# Antibody loops against a Cytophagales response regulatory domain

The target is a response regulatory domain-containing protein from Cytophagales.

Target sequence: MKNSKNHYQNIFLIDDDRLFIVKYHKIFTNLVQYVNIEFSMSAATALVKLEDLHTKSRFPELITLDWNLRMGGGELFLEKFEQQFAHLYPNTKVLVISGMAREIAAAKQADYPFVIDVLPKPVSMKELSQIL

Starting antibody Fv, with VH and VL each numbered sequentially: VH: EVQLQESGPSLVKPSQTLSLTCSVTGDPITNHYWSWIRKFPGNKLEYMGYILKGGSTGYHPSLKSRISITRDTSKNQHYLQLSSVTTEDTATYYCANQSTGYWGEGTLVTVSA VL: DIVLTQSPATLSVTPGDSVSLSCRASQSIGKFLHWYQQKSHESPRLLIKYATQSVSGIPSRFSGSGSGTDFTLSINSVETEDFGMYFCQQSVFAINTFGGGTKLEIK

The two are predicted to dock like this:
């Protein structure tokens, strides 16, 4: 059970739907004491914020990524994260959230080893607690 | 080593569709993400669009109504189509591997009556 | 829309000089900035990736610096094969953009 070994102090949420941002923010603040949560509503703004967090030594341990960002933004984010950040932060993990989770899970975890799971949307508190 | 080469007509008439092929060797095209870029007379570069490993595409807003990027994974090729061309579409067209930053040799396309 | 402004437009130098080329972004792009060289009748060649990272096969006289909005390509001791066009490219947005280029020419 991950709650007895709390290694998550910084979490980053990526979703273009504000309602899911609010939902996941609430779930994580209930599950993790003193958590810092950042968010972005696009792949581009997320990448810029992650570079800023890198310079501030506050890079997240967990990133949640909505797969269905515009123009293939979910896959664009994974590609850019791999190229720029993955080697710097081997312990940072990405949780992908998708309506097509079963169809993409094996391929994305194989292509991107830092993807720890692919979960169906909407993600429950129970499912998020098992990631932590 | 991944290699890529553009091919297609060097001369296209106004109002026609420009069709170009990027042929890739050395790796499946599904392992990389690809773009089309053009260089106008006067050295201006324009990023036209891309196709991702999973097949999703994105296009420059000024081209969105006339551009299509597709692929055929069995031939290990991806394609650019640009409809309703004008003389302003005269350029050198490149395909590029966005994963590595390597570009093809480019192909000059002139749009002229 | 991200605008990349390169300066100067033309830089005239003697071989052996050390030079710096500037690229300024209209908003922060982190380190998602790449430098290319293009000689006449050749395709662009990637010199520096992610603002500062070296590329295999590129001479060590090329180096990059900067992040955010201000980026520099430095060439220590320009060689005759270095003359040509230099472009910066941002890749943080899905539709990338390029700078207008700097022409490096012999004085």
């Amino acid at each position: 059970m991950k709650n007895s070994k709390n290694h998550y102090q910084n979490i980053f949420l990526i979703d273009d739907d504000r309602l899911f941002i609010v939902k996941y923010h609430k779930i994580f603040t209930n599950l993790v004491q003193y958590v810092n949560i950042e968010f972005s509503m696009s792949a581009a703004t997320a990448l810029v914020k992650l570079e800023d967090l890198h310079t501030k030594s506050r890079f997240p341990e967990l990133i949640t990524l909505d797969w269905n960002l515009r123009m293939g933004g979910g896959e664009l984010f994974l590609e850019k994260f791999e190229q720029q950040f993955a080697h710097l932060y081997p312990n940072t993990k990405v949780l992908v959230i998708s309506g097509m989770a079963r169809e993409i899970a094996a391929a994305k975890q194989a292509d991107y080893p830092f993807v720890i799971d692919v979960l169906p949307k909407p993600v429950s508190m129970k499912e998020l607690s098992q990631i932590l | 080593e991944v290699q890529l080469q553009e091919s297609g007509p060097s001369l296209v008439k106004p109002s026609q569709t420009l069709s170009l092929t990027c042929s890739v060797t050395g790796d499946p095209i599904t392992n990389h993400y690809w773009s089309w870029i053009r260089k106008f007379p006067g050295n201006k570069l324009e990023y036209m669009g891309y196709i991702l490993k999973g097949g999703s595409t994105g296009y420059h807003p000024s081209l969105k109504s006339r551009i299509s990027i597709t692929r055929d994974t069995s031939k290990n090729q991806h394609y650019l189509q640009l409809s309703s061309v004008t003389t302003e579409d005269t350029a050198t067209y490149y395909c590029a591997n966005q994963s590595t930053g390597y570009w093809g040799e480019g192909t000059l396309v002139t749009v002229s009556a | 829309d991200i605008v990349l402004t390169q300066s100067p437009a033309t830089l005239s130098v003697t071989p052996g000089d050390s030079v710096s080329l500037s690229c300024r972004a209209s908003q922060s792009i982190g380190k998602f900035l790449h430098w290319y060289q293009q000689k006449s009748h050749e395709s662009p060649r990637l010199l520096i990736k992610y603002a500062t990272q070296s590329v295999s096969g590129i001479p060590s006289r090329f180096s990059g610096s900067g992040s955010g909005t201000d980026f520099t390509l430095s060439i220590n001791s320009v060689e005759t094969e270095d003359f040509g066009m230099y472009f910066c490219q941002q890749s943080v947005f899905a539709i990338n953009t390029f700078g207008g280029g700097t022409k490096l020419e012999i004085k």

Every structure and binding effect described here comes from prediction rather than measurement.

## VH CDR2 and the light-chain loops

Does predicted binding go up, go down or stay flat with VH p.Leu52Phe + p.Lys53Thr + p.Tyr59Leu and VL p.Ile29Tyr? Down, sharply. In the parent sequence, VH Leu52 rests against target Gly72, Glu75 and Leu76, and VH Lys53 forms a salt bridge with target Glu79. VH Tyr59 and VL Ile29 only graze the target. Threonine gives up the positive charge and phenylalanine may crowd the surface, but the candidate has no reliable pose to confirm either idea.

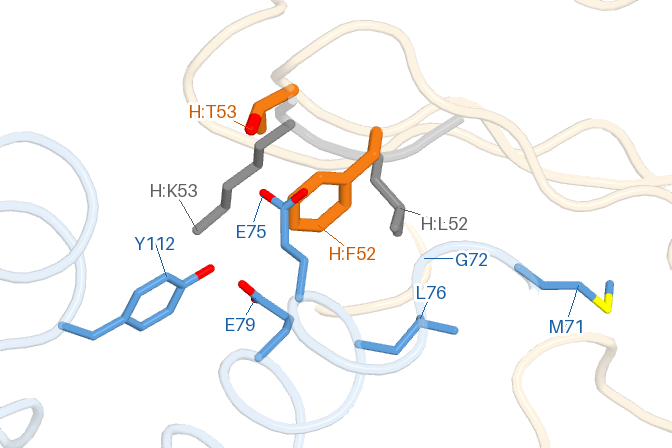
VH p.Leu52Phe + p.Lys53Thr overlaid on the parent's pose near target Glu75, Leu76 and Glu79, with old side chains gray, new ones orange and target residues blue. In every panel, a dashed line is a polar contact in that particular model; a bond that most other predictions lack is treated as absent in the text.

Is VL p.Phe93Trp + p.Ala94Gln + p.Ile95Leu predicted to be better, worse or a tie? Worse. VL Trp93 and Leu95 keep their predecessors' contacts with target Ala44 and Met71, respectively. VL Gln94 reaches farther than alanine, packing against target Met71 and Leu76 and hydrogen bonding to the Arg70 backbone. Elsewhere, VH Ser56 gains a bond to target Glu75, but VH Tyr33 and Leu52 lose some packing and VL Gln53 loses its bond to target Gln84. Those losses may outweigh the gains.

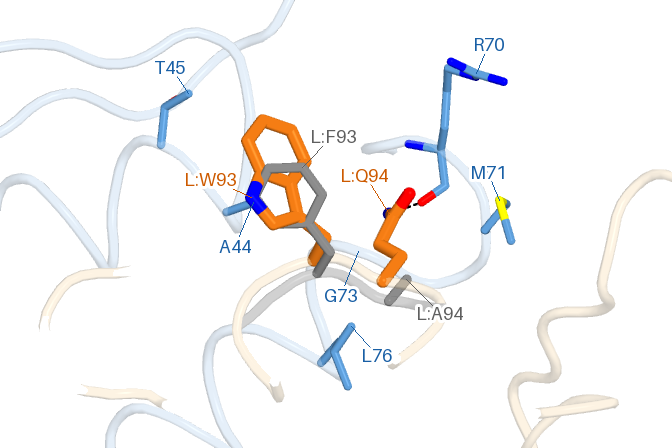
VL p.Phe93Trp + p.Ala94Gln beside target Ala44, Arg70, Met71 and Leu76.

Is modelled binding increased, decreased or unchanged by VH p.Leu52Ile + p.Gly54Tyr and VL p.Phe32Ile + p.Tyr50Thr? Greatly decreased, with no dependable pose. The parent's VH Gly54 bonds to target Glu75 through its backbone, where a tyrosine may be too bulky. VL Phe32 covers target Leu47, Gln84 and Phe85, while VL Tyr50 lies against Gln83 and Gln84. Smaller residues could leave that surface uncovered, though no single mutation can be blamed.

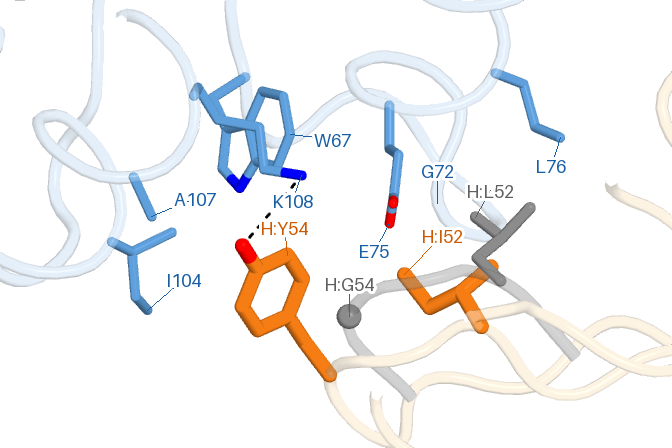
VH p.Leu52Ile + p.Gly54Tyr with target Gly72, Glu75, Leu76 and Lys108.

Does predicted binding survive VH p.Gly54Asn and VL p.Tyr50Phe + p.Phe93Asp + p.Ala94Leu intact? No, it weakens severely, and the pose becomes uncertain. Phenylalanine at VL 50 lacks the hydroxyl for tyrosine's bond to target Gln83, and aspartate at VL 93 puts a charge where a ring meets target Ala44. Either could contribute, as could the added bulk at VH 54 and VL 94.

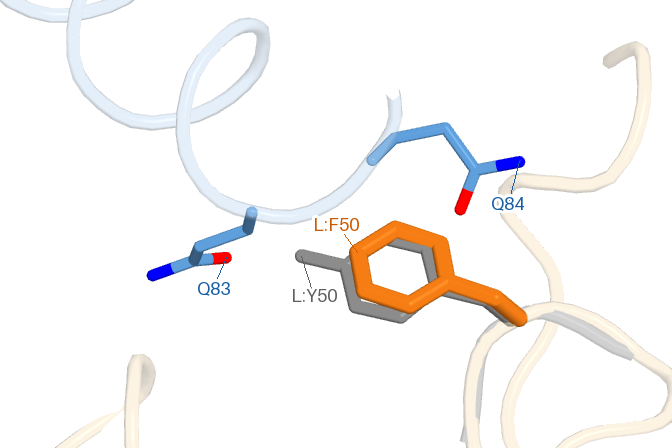
VL p.Tyr50Phe overlaid on the parent's pose beside target Gln83 and Gln84.

Is VH p.Gly54Ser expected to harm or help the complex? It helps. Serine keeps the backbone hydrogen bond to target Glu75 and engages the same carboxylate with its hydroxyl. Next door, VH Lys53 gains a backbone bond to Glu75 and packs against target Glu79. A small hydrogen-bond donor seems to settle this loop onto the acidic helix, and the candidate becomes the parent sequence.

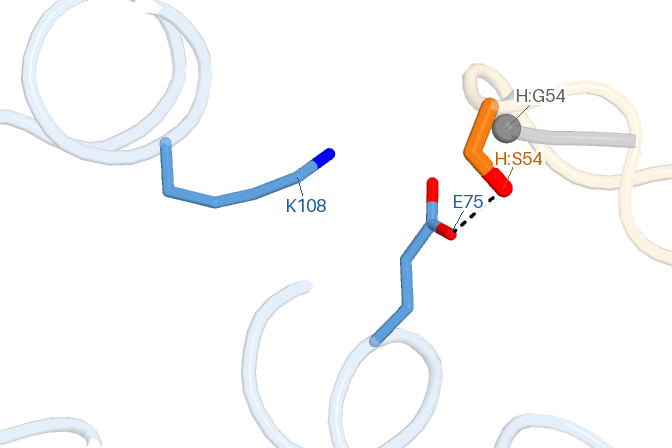
VH p.Gly54Ser with target Glu75 and Lys108.

## The light chain around target Leu47

With VL p.Val92Leu, is predicted binding up, down or flat? Down. Valine packs against target Ala44 and Leu47. Leucine keeps both, extends to Val48 and adds a backbone hydrogen bond to target Lys80. These contacts look favorable and do not explain the decline.

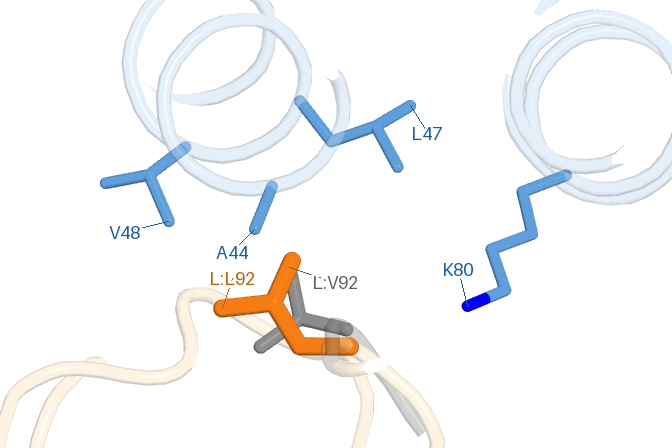
VL p.Val92Leu among target Ala44, Leu47, Val48 and Lys80.

Does VL p.Phe32Pro come out better, worse or tied in the prediction? Worse. In this parent, the CDR1 phenylalanine spans target Leu47, Lys80 and Gln84, whereas proline reaches only Gln84. VL Tyr50 also loses its packing on target Gln83, VL Gln53 its bond to Gln84, and VL Val92 its contact with Leu47. In this setting, the ring appears to help seat its neighbors.

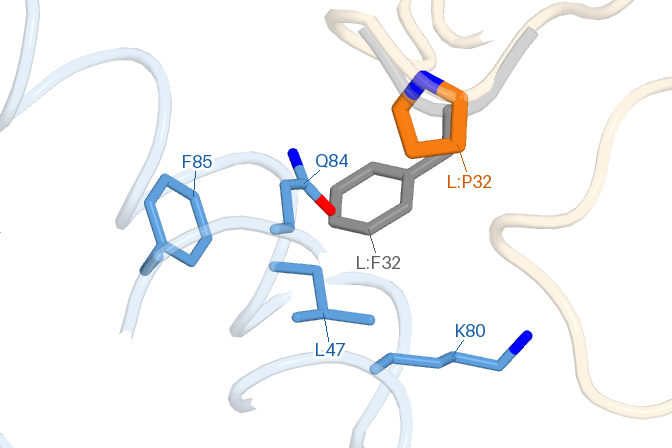
VL p.Phe32Pro facing target Leu47, Lys80, Gln84 and Phe85.

## VH CDR3

Does VH p.Gln98Asn increase computed binding, decrease it or leave it unchanged? It is essentially unchanged. Neither amide makes lasting contact with the target, so shortening the side chain probably has little to disturb. The parent keeps glutamine.

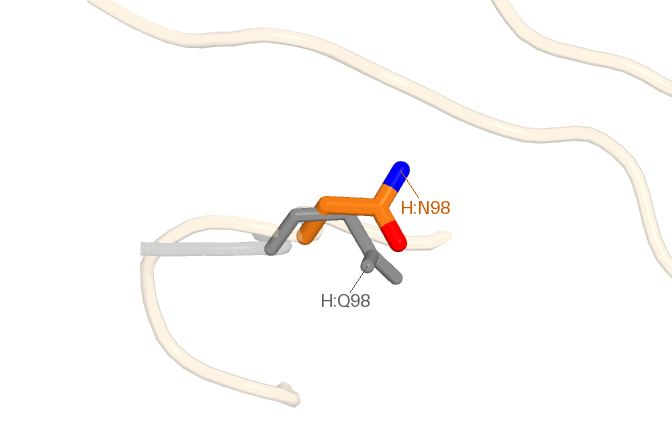
VH p.Gln98Asn, with no target residue close enough to draw.

Does modelled binding survive VH p.Ser99Asn intact? Yes, at about the same level. Serine only brushes target Glu79 and Gln83, while asparagine hydrogen bonds to Glu79. That bond may do little more than replace one with water, and the mutation is not carried forward.

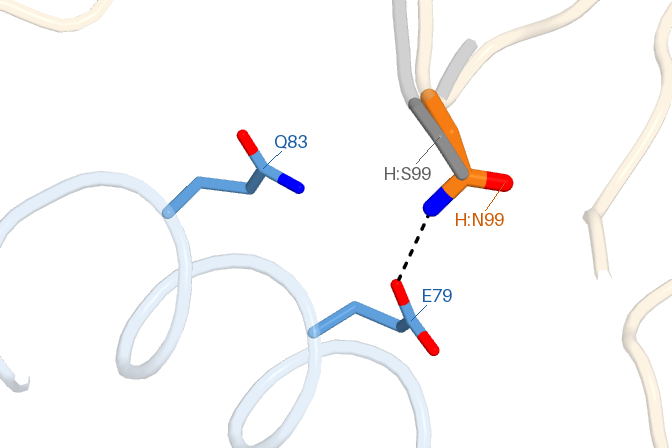
VH p.Ser99Asn near target Glu79 and Gln83.

## VL CDR3 and the heavy-chain contacts

Is VH p.Pro28Ser with VL p.Ser54Leu + p.Val92Leu + p.Phe93Trp predicted to be harmful or helpful? Harmful. VH 28 and VL 54 have no steady hold on the target before or after. VL Leu92 again adds contacts with target Val48 and Lys80, and VL Trp93 meets target Ala44 just as phenylalanine does. The result echoes p.Val92Leu alone, with no clear cause in the contacts.

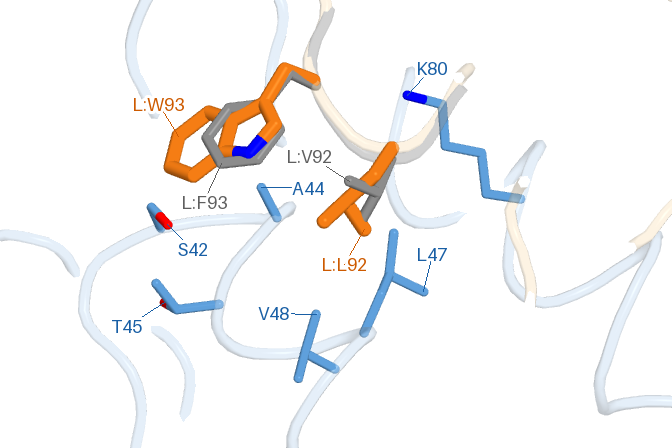
VL p.Val92Leu + p.Phe93Trp beside target Ala44, Leu47, Val48 and Lys80.

Does VH p.Tyr50Met send predicted binding up, down or nowhere? Far down. Tyrosine packs against target Leu76 and hydrogen bonds to the backbone of Met71 in a target loop. Methionine keeps the packing but cannot donate that bond. It also trades a rigid ring for a flexible chain, so shape may matter as much as the hydroxyl.

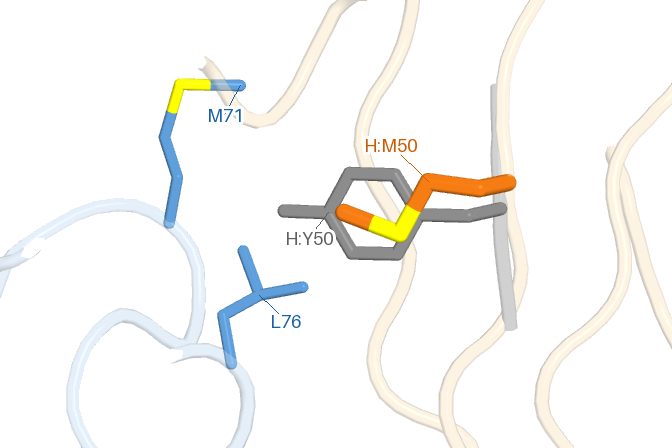
VH p.Tyr50Met with target Met71 and Leu76.

Is VH p.Pro28Ser + p.Lys53Arg with VL p.Val92Leu + p.Ala94Glu modelled as better, worse or a tie? Better. VH Arg53 keeps lysine's salt bridge to target Glu79, adds one to Glu82, packs against Tyr112 and bonds to the Asp111 backbone. Its broad guanidinium group plausibly suits this acidic patch. VL Glu94 lies along target Met71, Gly72 and Leu76 and bonds to the Gly72 backbone, where alanine hardly reaches Leu76. VL Leu92 and Phe93 both make backbone bonds to target Lys80, while VH Ser28 has no steady contact.

There are losses too: VH Tyr50's bond to target Met71, VH Leu52's packing on Gly72 and VL Gln53's bond to Gln84. Credit belongs to the whole combination, which enters the parent sequence even though p.Val92Leu fares worse alone.

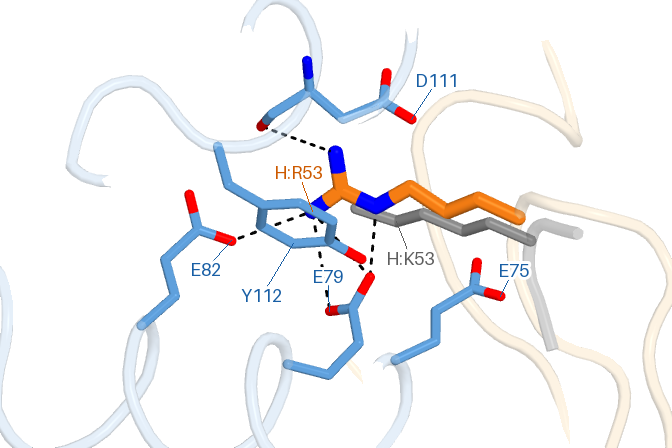
VH p.Lys53Arg among target Glu75, Glu79, Glu82, Asp111 and Tyr112.

## Around target Gly72 and Lys80

Is predicted binding increased, decreased or unchanged by VH p.Ser54Asn and VL p.Tyr50Gln + p.Phe93Thr + p.Glu94Gln? Heavily decreased. The mutations replace the serine that bonds to target Glu75, the rings against target Gln83, Gln84 and Ala44, and the glutamate beside target Gly72. Without a trustworthy pose, their effects cannot be separated.

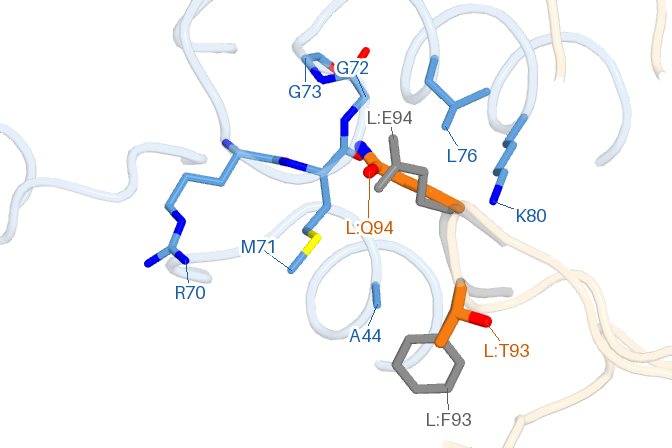
VL p.Phe93Thr + p.Glu94Gln overlaid on the parent's pose near target Ala44, Met71, Gly72 and Lys80.

Does computed binding come through VH p.Tyr33Leu + p.Ser54Pro and VL p.Ser91Met + p.Glu94Arg intact? No, it falls steeply, and no convincing pose emerges. VH 33 gives up the ring that lies on target Leu76 and Glu79. Proline at VH 54 has neither a backbone NH nor a hydroxyl to offer target Glu75. Methionine adds bulk where the VL Ser91 backbone bonds to target Lys80, and VL Arg94 reverses a charge in the same region. Any of these could be costly.

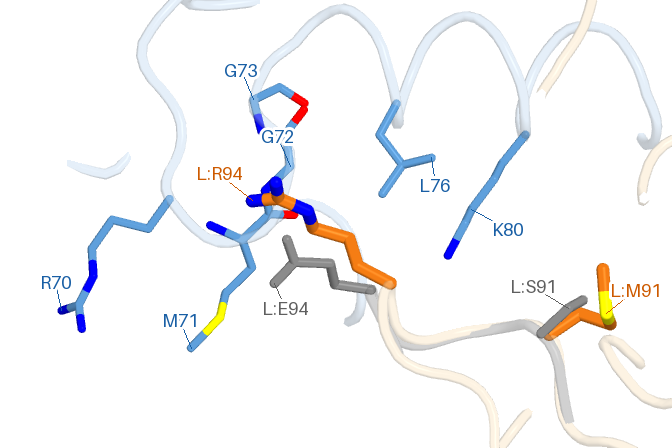
VL p.Ser91Met + p.Glu94Arg overlaid on the parent's pose near target Arg70, Gly72, Leu76 and Lys80.

Is VL p.Phe32Pro + p.Phe93Met + p.Asn96Glu expected to be harmful or helpful? Helpful. VL Asn96 has no steady contact, but glutamate there forms a salt bridge with target Lys80. VL Met93 preserves the packing on target Ala44 and the backbone bond to Lys80, although VL Leu92 loses its own. VL Pro32 gives up the ring's packing on target Leu47 and Phe85 and only skims Gln84. Since that mutation alone hurts an earlier parent, the salt bridge is a plausible source of the gain, but it is not tested separately. All three mutations are kept.

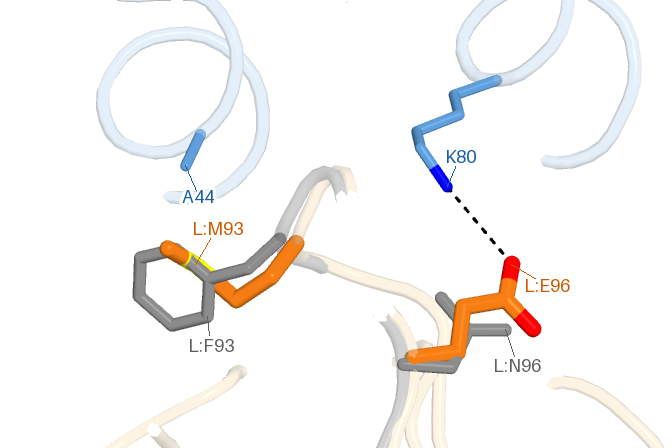
VL p.Phe93Met + p.Asn96Glu with target Ala44 and Lys80.

## The whole interface

This last candidate is the best overall, with a confidently modelled interface and far better predicted binding than the starting Fv. It carries VH p.Pro28Ser + p.Lys53Arg + p.Gly54Ser and VL p.Phe32Pro + p.Val92Leu + p.Phe93Met + p.Ala94Glu + p.Asn96Glu.

Final sequence: VH: EVQLQESGPSLVKPSQTLSLTCSVTGDSITNHYWSWIRKFPGNKLEYMGYILRSGSTGYHPSLKSRISITRDTSKNQHYLQLSSVTTEDTATYYCANQSTGYWGEGTLVTVSA VL: DIVLTQSPATLSVTPGDSVSLSCRASQSIGKPLHWYQQKSHESPRLLIKYATQSVSGIPSRFSGSGSGTDFTLSINSVETEDFGMYFCQQSLMEIETFGGGTKLEIK

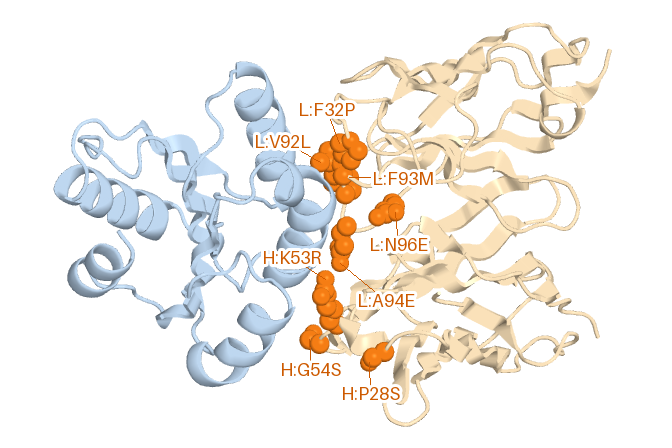
The final complex, with the target pale blue, the binder pale orange and side chains that differ from the start as orange spheres.

The predictions favor matching the charges along the target helix from Glu75 to Glu82. That means a small donor at VH 54 for Glu75, where serine is the only mutation to help alone, and a long cation at VH 53 for Glu79 and Glu82. Target Lys80 is met by glutamate at VL 96 and the backbone of VL 91 and 93, while glutamate at VL 94 fits against the target's Met71–Gly72 loop. Support for the arginine and both glutamates comes only from combinations.

Around these polar contacts, the models favor VH Tyr33, Tyr50 and Leu52 over target Leu76, VL Tyr50 over Gln83 and Gln84, and nonpolar side chains at VL 92 and 93 on the Ala44 patch. They argue against losing VH Tyr50 and, less directly, against larger residues or proline at VH 54 and replacing several established contacts together. VL Leu92 and Pro32 call for caution, since each lowers predicted binding alone and appears in an improved design only alongside other mutations.